A leucine stands where a loop turns into a helix, offering a binder both a nonpolar side chain and an exposed stretch of backbone. It belongs to the target, a polymerase nucleotidyl transferase domain-containing protein from Sphingobium, and the binder is an antibody Fv. All structures and outcomes here are computed rather than measured, so every statement about binding is a prediction.

Target sequence: MTREEAIARIKPHEAELRAAGITSLALFGSVARGEARADSDVDLMCEIDSNSRMGLLEFIGVQLQLADFMQNPVDLVERAAMRPRIRAAAESDMVAIF

Starting Fv: VH: EVQLLESGGGLVQPGGSLRLSCAASGFTLNRYYMMWVRQAPGKGLEWVSGIFGSRSSTVYADSVKGRFTISRDNSKNTLYLQMNSLRAEDTAVYYCAYFYEIRESGTPGWIWGQGTMVTVSS VL: DIQMTQSPSTLSASVGDRVTITCRASQSIYSHLAWYQQKPGKAPKLLIYKASTLQSGVPSRFSGSGSGTEFTLTISSLQPDDFATYYCQQDYENITFGQGTKVEIK

Folding the sequences together gives this model.
Amino acid sequence: MTREEAIARIKPHEAELRAAGITSLALFGSVARGEARADSDVDLMCEIDSNSRMGLLEFIGVQLQLADFMQNPVDLVERAAMRPRIRAAAESDMVAIF
Amino acid sequence: EVQLLESGGGLVQPGGSLRLSCAASGFTLNRYYMMWVRQAPGKGLEWVSGIFGSRSSTVYADSVKGRFTISRDNSKNTLYLQMNSLRAEDTAVYYCAYFYEIRESGTPGWIWGQGTMVTVSS
Amino acid sequence: DIQMTQSPSTLSASVGDRVTITCRASQSIYSHLAWYQQKPGKAPKLLIYKASTLQSGVPSRFSGSGSGTEFTLTISSLQPDDFATYYCQQDYENITFGQGTKVEIK
């Protein structure tokens, strides 16, 4: 999946994702770098509204919804939960979706 | 048809180890939230551990943290629970399960295995 | 872990009775609470999720209420099929079940 296709599949759902508590969403990893293979997972980094009170299964549900939108496996991580060095690496190659 | 089949249970002495397996068919487990839940004889359900995401993020109940390790092998489509330093209170039927969500409604649900019995006794 | 405490542990009731089961969380879980029914030898069946939303195919005599730390499952008119053990379960932080409430024939 290309970076441009990933953005095009997710962007129409921005309002729904924001209603679920997602305040920002970005590609990182191989898709963001334009290095994705046909079988690559899509790596997504998000920020979550501190007032959303999103629980574990809701977060997993959002990941499943994103995989459905993409028609491709998705690995969703929250920016705040990433270790600092790993987060900095992801941010260096990330491409914002919203 | 989605199925989960647990195995590896048995009788073990306190302080011993066992590895439980949960073979999945009809779906690829590496993208789903999967969990182990146990039920002691005549007792209620107790969540033990969960694993999710392609990076295999893991979580544990306080009662098993440091003693149990959840993992999966995507090539065998199998979930594992490595149980070390077993205690009498770990005696239970152990179930594996995976979380799903119905796409149109967002309705949650779980698919459960049949369970495998672990007995920790002298 | 967030502790979930159910009461009562066992209750005896007759067909037609209104049954109320309560569940208390050791800290706020907002509305991240589910109710399950389990019969012997069977996997748990989801009844209610997000504290008050009825799962598809579950009879309307089941209802859930509450938020924060206090939650209630109500069966408005008990039926023969409802004699079972009921569990609450939080999914705000990891997953924790209550100890269960067995509903028995009086």

Numbering is sequential along each chain. Antibody residues are marked VH or VL, and unmarked residues are the target's. The leucine is Leu56, whose helix also presents Leu57, Ile60 and Leu64. VL meets the loop leading into this helix, while CDR-H2 reaches Asp43 and Asp75 on nearby strands. The starting Fv is the first lead.

## Design 1: VL 94

Carrying VL Asn94 to Thr, the modelled complex appears about as stable as the current lead. Both side chains only graze Leu56 from CDR-L3, so exchanging one small polar group for another probably matters little. The substitution is not kept.

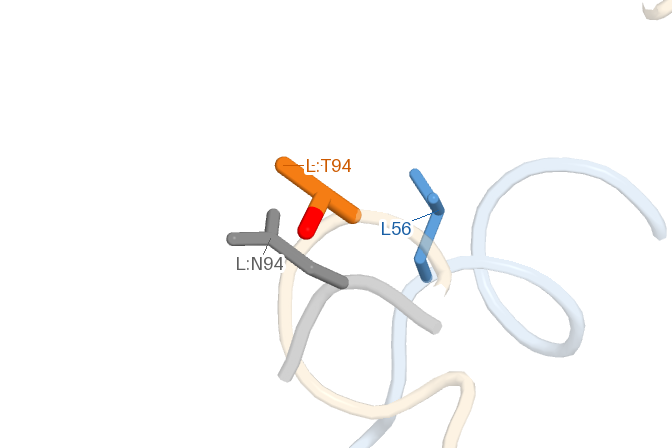
VL Asn94 to Thr beside Leu56, with the old side chain gray, the new one orange and target residues blue. Dashes in these pictures mark polar contacts in a single prediction; a bond that most other predictions lack is treated as absent in the text.

## Design 2: VH 99 and VL 30

VH Phe99 to Leu with VL Tyr30 to Gly seems to diminish predicted affinity. In the lead, VH Phe99 in CDR-H3 lies across Leu57, Ile60 and Leu64, and VL Tyr30 in CDR-L1 rests against Arg53. The variant has no reliable pose. Both substitutions remove an aromatic surface, and either could be responsible.

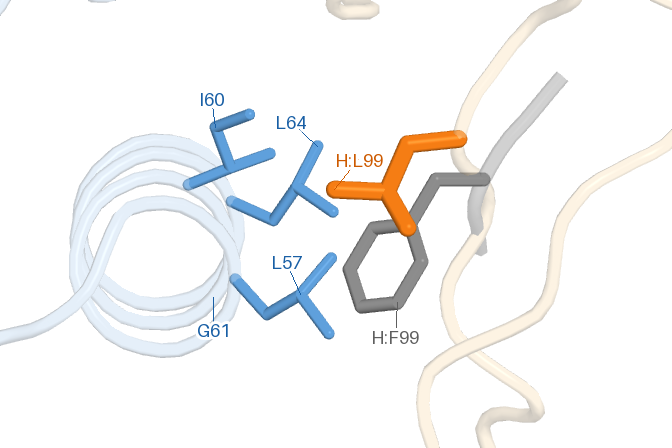
VH Phe99 to Leu, with Leu57, Ile60, Gly61 and Leu64.

## Design 3: VL 89

The VL Gln89 to Val variant probably binds the target worse, by prediction. The glutamine, at the base of CDR-L3, only brushes Leu57, and the valine variant cannot be placed with confidence. So faint a contact does not explain the loss; the glutamine may instead support the loop.

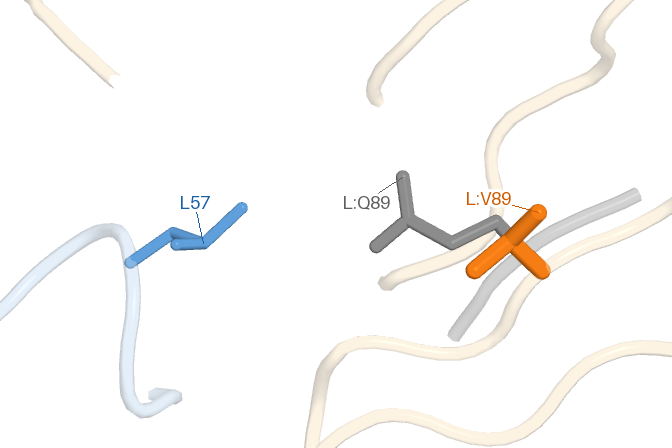
VL Gln89 to Val, near Leu57.

## Design 4: VH 53, VH 101 and VL 91

The model says that VH Gly53 to Thr, VH Glu101 to Asn and VL Asp91 to Tyr together weaken the interface. In the lead, VH Gly53 skims Gln63 and Asp75, and VH Glu101 lies against Gly61. VL Asp91 packs against Leu57 and makes a backbone-to-backbone hydrogen bond with Leu56. No dependable pose emerges. Tyrosine may crowd the start of the helix, but its effect cannot be separated from the others.

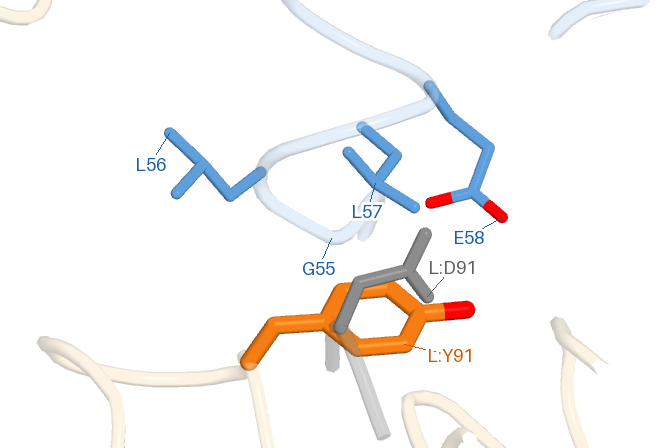
VL Asp91 to Tyr, with Gly55, Leu56, Leu57 and Glu58.

## Design 5: VH 31 and VL 32

For predicted binding, VH Arg31 to Lys with VL His32 to Asn is beneficial. In CDR-H1, the lysine keeps the arginine's contact with Pro73 and adds a salt bridge to Asp41. In CDR-L1, the histidine hydrogen-bonds to the backbone of Arg53 and leans on Met54, Gly55 and Glu58. Asparagine gives up that packing but bonds to the backbone of both Arg53 and Gly55, as suits a compact amide that can donate and accept.

Nearby, VL Ile95 gains contact with Leu56, and VL Lys50 stops packing against Glu58. The new polar contacts plausibly outweigh the lost packing, although neither substitution can be credited alone. Both are carried forward in the new lead.

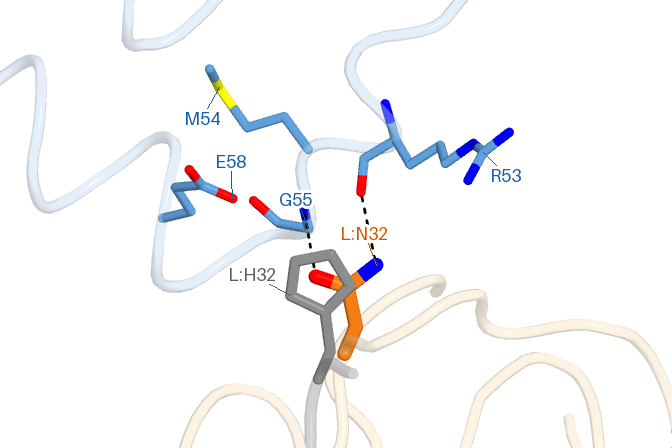
VL His32 to Asn, with Arg53, Met54, Gly55 and Glu58.

## Design 6: VH 32 and VL 91

According to the structural model, VH Tyr32 to Arg with VL Asp91 to Ala greatly decreases binding. In the current lead, VH Tyr32 covers Leu64, and VL Asp91 bonds to the backbone of both Leu56 and Leu57. The variant's placement is uncertain. A helix's first turn has free amide groups that suit a carboxylate, and alanine cannot supply one. Arginine also brings charge to a nonpolar contact, so both changes could hurt.

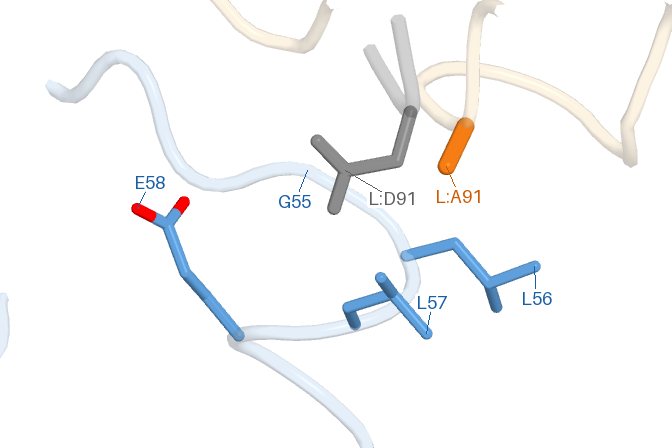
VL Asp91 to Ala, with Gly55, Leu56, Leu57 and Glu58.

## Design 7: VH 55, VH 99 and VL 91

With VH Arg55 to Gly, VH Phe99 to Trp and VL Asp91 to Glu, the modelled complex appears far less stable than the current lead. No trustworthy pose is found. Glycine removes a side chain that touches Phe28 and forms a salt bridge with Asp43. Tryptophan enlarges the ring lying on the helix, and glutamate keeps the charge of VL Asp91 but may overreach its backbone partners. The blame cannot be divided.

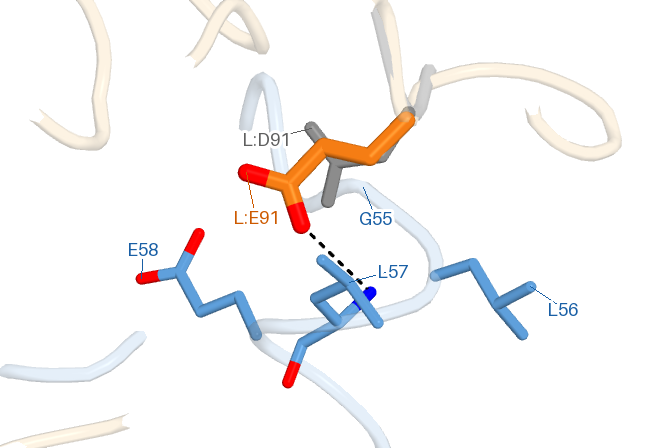
VL Asp91 to Glu, with Gly55, Leu56, Leu57 and Glu58.

## Design 8: VH 30, VH 56 and VH 99

Together, VH Asn30 to Arg, VH Ser56 to Gly and VH Phe99 to Trp seem to enhance predicted affinity. VH Asn30 has no lasting target contact, whereas the longer, positive arginine forms a salt bridge with Asp41. VH 56 makes no steady contact in either form. The tryptophan retains Leu57 and Ile60 but not Leu64. Elsewhere, VH Ser54 settles against Asp41, and VL Asp91 gains a further bond to the Leu56 backbone.

All three substitutions enter the lead, with individual contributions unknown. Tryptophan is evidently acceptable here, which suggests that design 7 suffers from its other substitutions or their combination.

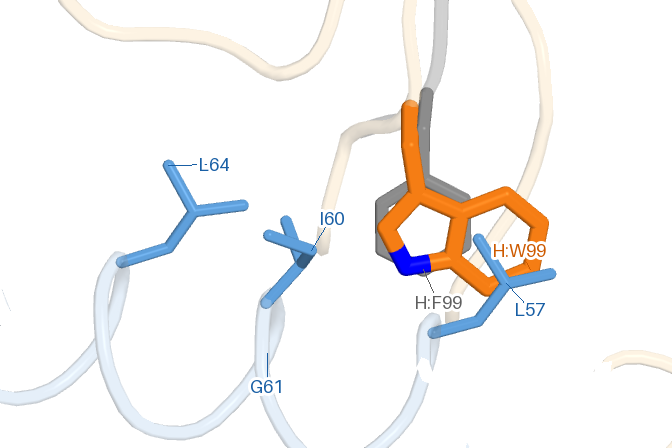
VH Phe99 to Trp, with Leu57, Ile60, Gly61 and Leu64.

## Design 9: VH 52

The VH Phe52 to Asn variant is expected to bind better than the current lead. Phenylalanine in this CDR-H2 position packs against Ile60; asparagine keeps that contact and adds a hydrogen bond to Gln63. VH Arg55 also gains a backbone hydrogen bond to Asp75, while VH Ser54 loses packing there. A small amide seems well suited to this border between nonpolar and polar surface. The substitution, tested alone, is carried forward.

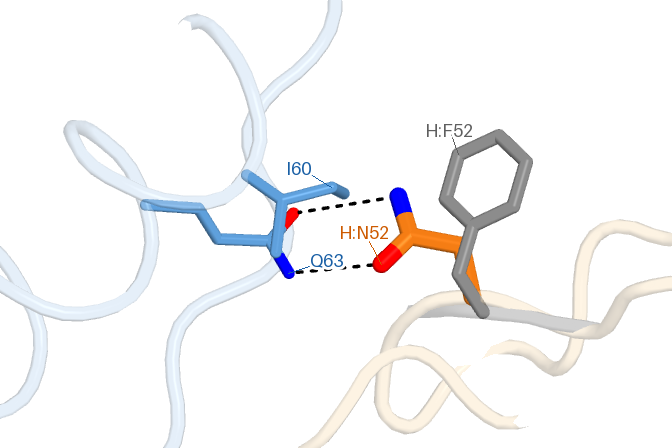
VH Phe52 to Asn, with Ile60 and Gln63.

## Design 10: VH 53 and VH 109

In the model, VH Gly53 to Thr with VH Gly109 to Thr weakens the interface severely. VH Gly53 lies just within reach of Gln63 and Asp75, VH Gly109 has no steady contact, and neither threonine engages the target. The pose shifts, breaking the contacts of VH Arg30 and VH Ser54 with Asp41 and the backbone bond of VH Arg55 to Asp75. Glycine allows conformations that branched threonine resists, so CDR-H2 or CDR-H3 may be distorted.

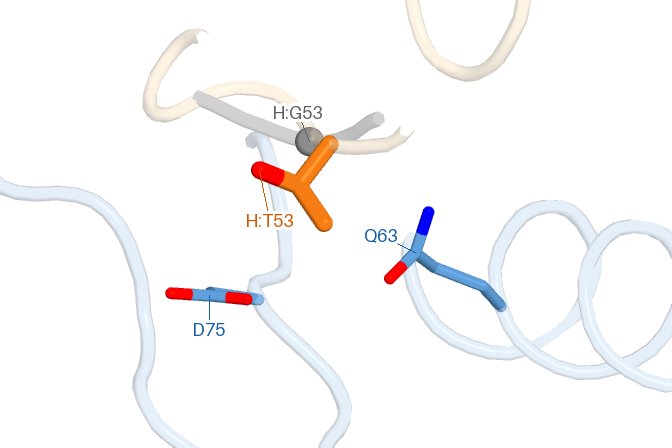
VH Gly53 to Thr, with Gln63 and Asp75.

## Design 11: VH 53, VH 104 and VL 32

For computed binding, combining VH Gly53 to Thr, VH Glu104 to Arg and VL Asn32 to Asp is very harmful. VH Glu104 has no stable target contact to lose, but VL Asn32 bonds to the backbone of Arg53 and Gly55. The variant has no convincing pose. Aspartate cannot donate hydrogen bonds as the amide does, which offers one explanation; the threonine in CDR-H2 offers another.

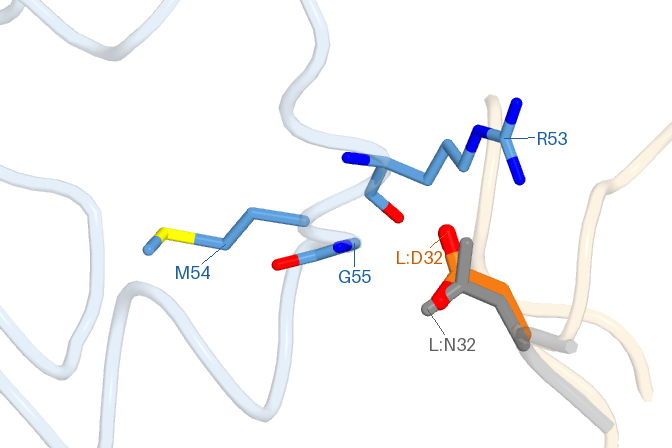
VL Asn32 to Asp, laid onto the earlier design's pose, with Arg53, Met54 and Gly55.

## Design 12: VH 53, VH 101 and VL 32

The structural model indicates that VH Gly53 to Thr, VH Glu101 to Ser and VL Asn32 to Asp sharply decrease binding. VH Glu101 by now only grazes Gly61 and Leu64, so serine has little direct contact to disturb. The pose is again unreliable, and suspicion falls on the two substitutions shared with design 11.

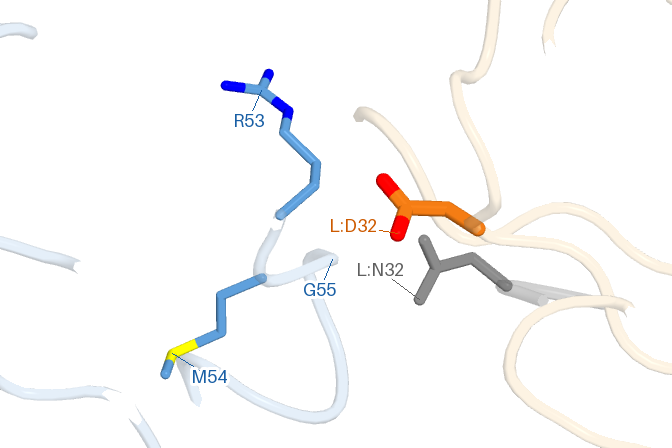
VL Asn32 to Asp, with Arg53, Met54 and Gly55.

## Design 13: VH 33 and VH 103

Carrying VH Tyr33 to Asn and VH Arg103 to Ile, the predicted complex appears much less stable than the current lead. The tyrosine covers Leu56 and Ile60, and the arginine lies against Asp68 in a salt bridge. The variant cannot be positioned reliably. Each substitution looks mismatched: a small polar group replaces a ring on nonpolar surface, and a hydrocarbon replaces the partner of an acid.

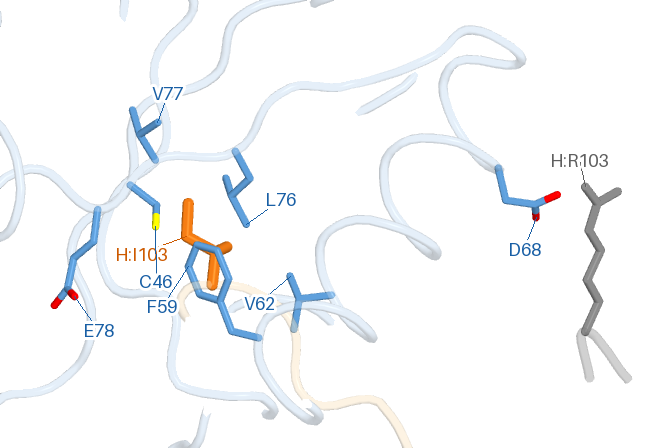
VH Arg103 to Ile, laid onto the earlier design's pose, with target residues including Phe59, Val62, Asp68 and Glu78.

## Design 14: VH 54

VH Ser54 to Asp seems to lower predicted affinity. The serine hydrogen-bonds to Asp41 and Asp75. Aspartate loses these bonds and places a negative charge close to Asp41. Since this is the only substitution, the likely cause is the exchange of a hydroxyl donor for a carboxylate that its neighbours repel.

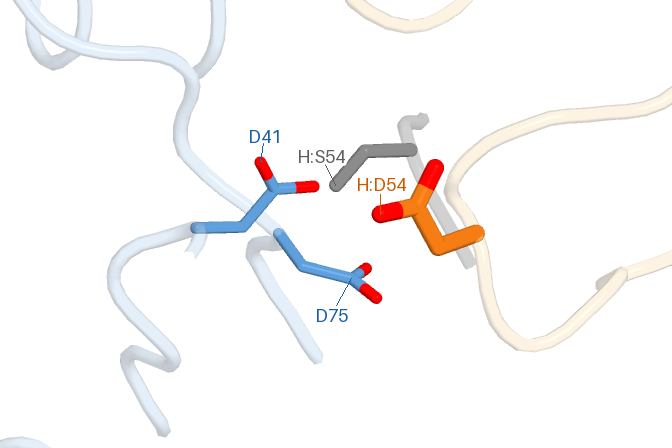
VH Ser54 to Asp, with Asp41 and Asp75.

## Design 15: VH 53 and VL 32

The variant with VH Gly53 to Thr and VL Asn32 to Asp probably binds far worse, by prediction. It has no dependable pose to replace the lead's backbone bonds at Arg53 and Gly55. This pair is therefore enough to produce a loss like those of designs 11 and 12, although neither member is tested alone.

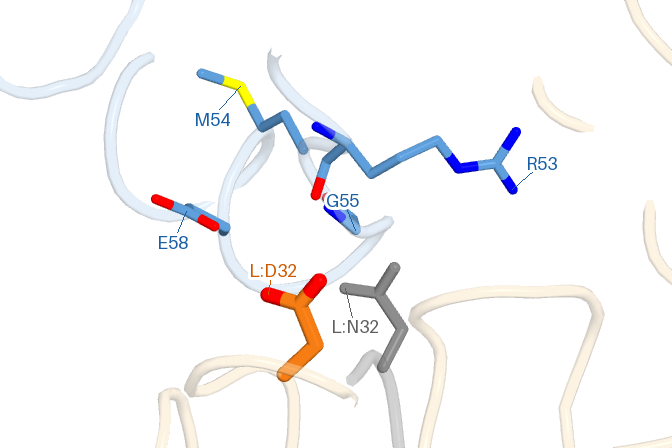
VL Asn32 to Asp, with Arg53, Met54, Gly55 and Glu58.

## Design 16: VL 93

The model says VL Glu93 to Tyr weakens the interface. Neither side chain holds a steady contact with the target, yet VH Arg103 trades its salt bridge with Asp68 for one with Glu16. The effect appears indirect, and the contacts do not show how it travels from CDR-L3.

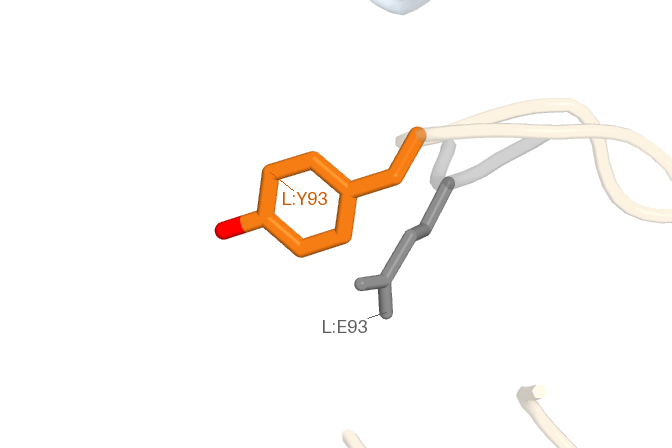
VL Glu93 to Tyr, with no target residue close enough to draw.

## Design 17: VH 100, VL 91 and VL 92

For predicted binding, the combination of VH Tyr100 to Trp, VL Asp91 to Thr and VL Tyr92 to Leu is strongly detrimental. Either ring at VH 100 only brushes Leu64. VL Thr91 keeps the backbone-to-backbone bond with Leu56 and the packing against Leu57, but loses the aspartate's side-chain bonds to their backbone. VL Leu92 exchanges the tyrosine's faint contacts along Arg53 to Gly55 for a backbone bond with Leu56.

VL Lys50 regains packing against Glu58, while VH Asn52 loses it with Ile60 and VH Arg103 with Asp68. The missing carboxylate is a plausible cause, consistent with the other VL 91 variants, but it is not isolated.

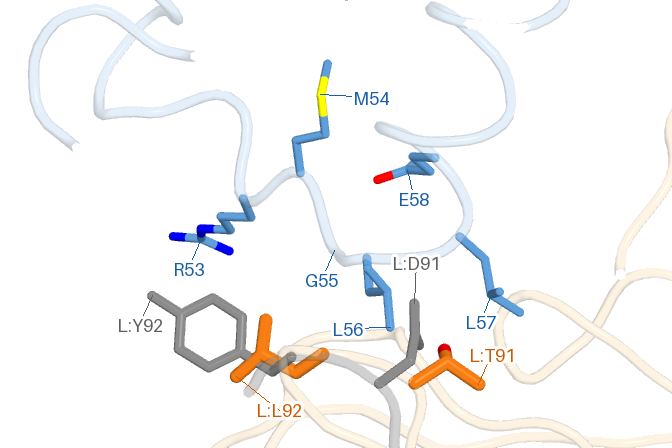
VL Asp91 to Thr and VL Tyr92 to Leu, with the target segment from Arg53 to Glu58.

## What the target asks of a binder

The best overall is design 9, which accumulates Arg30, Lys31, Asn52, Gly56 and Trp99 in VH and Asn32 in VL. It is predicted to bind far better than the starting Fv, with moderate confidence in the modelled interface.

Final Fv: VH: EVQLLESGGGLVQPGGSLRLSCAASGFTLRKYYMMWVRQAPGKGLEWVSGINGSRGSTVYADSVKGRFTISRDNSKNTLYLQMNSLRAEDTAVYYCAYWYEIRESGTPGWIWGQGTMVTVSS VL: DIQMTQSPSTLSASVGDRVTITCRASQSIYSNLAWYQQKPGKAPKLLIYKASTLQSGVPSRFSGSGSGTEFTLTISSLQPDDFATYYCQQDYENITFGQGTKVEIK

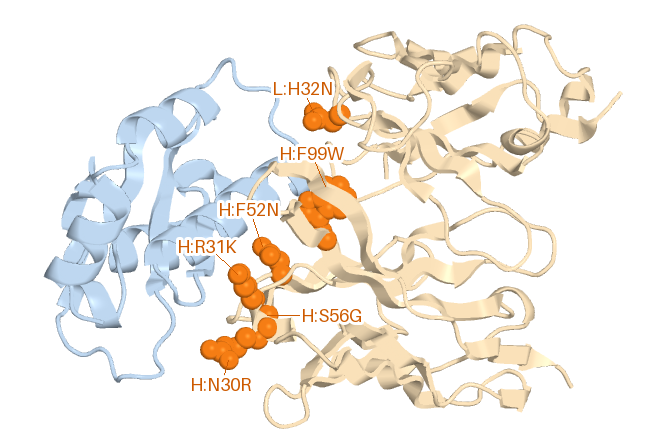
The final complex, with the target pale blue, the binder pale orange and side chains that differ from the start as orange spheres.

The predictions favor aromatic cover over the nonpolar helix face: VH Tyr33 on Leu56 and Ile60, VH Trp99 and VH Trp110 on Leu57, and VH Tyr32 on Leu64, where VH Lys31 also ends up. At the border of this face, they prefer asparagine at VH 52, which reaches Gln63 while still touching Ile60.

Around the start of the helix, they favor short polar side chains matched to exposed backbone, namely VL Asn32 and VL Asp91. Around the acidic residues, they favor positive charge or hydrogen-bond donors: VH Arg30 for Asp41, VH Ser54 for Asp41 and Asp75, VH Arg55 for Asp43 and Asp75, VH Arg103 for Asp68, and VL Lys50 for Glu58.

The clearest things to avoid, each predicted to be harmful alone, are aspartate at VH 54, valine at VL 89 and tyrosine at VL 93. Threonine at VH 53, aspartate at VL 32 and every replacement of VL Asp91 occur only in designs with weaker predicted binding, but always alongside other substitutions, so the case against each is less certain.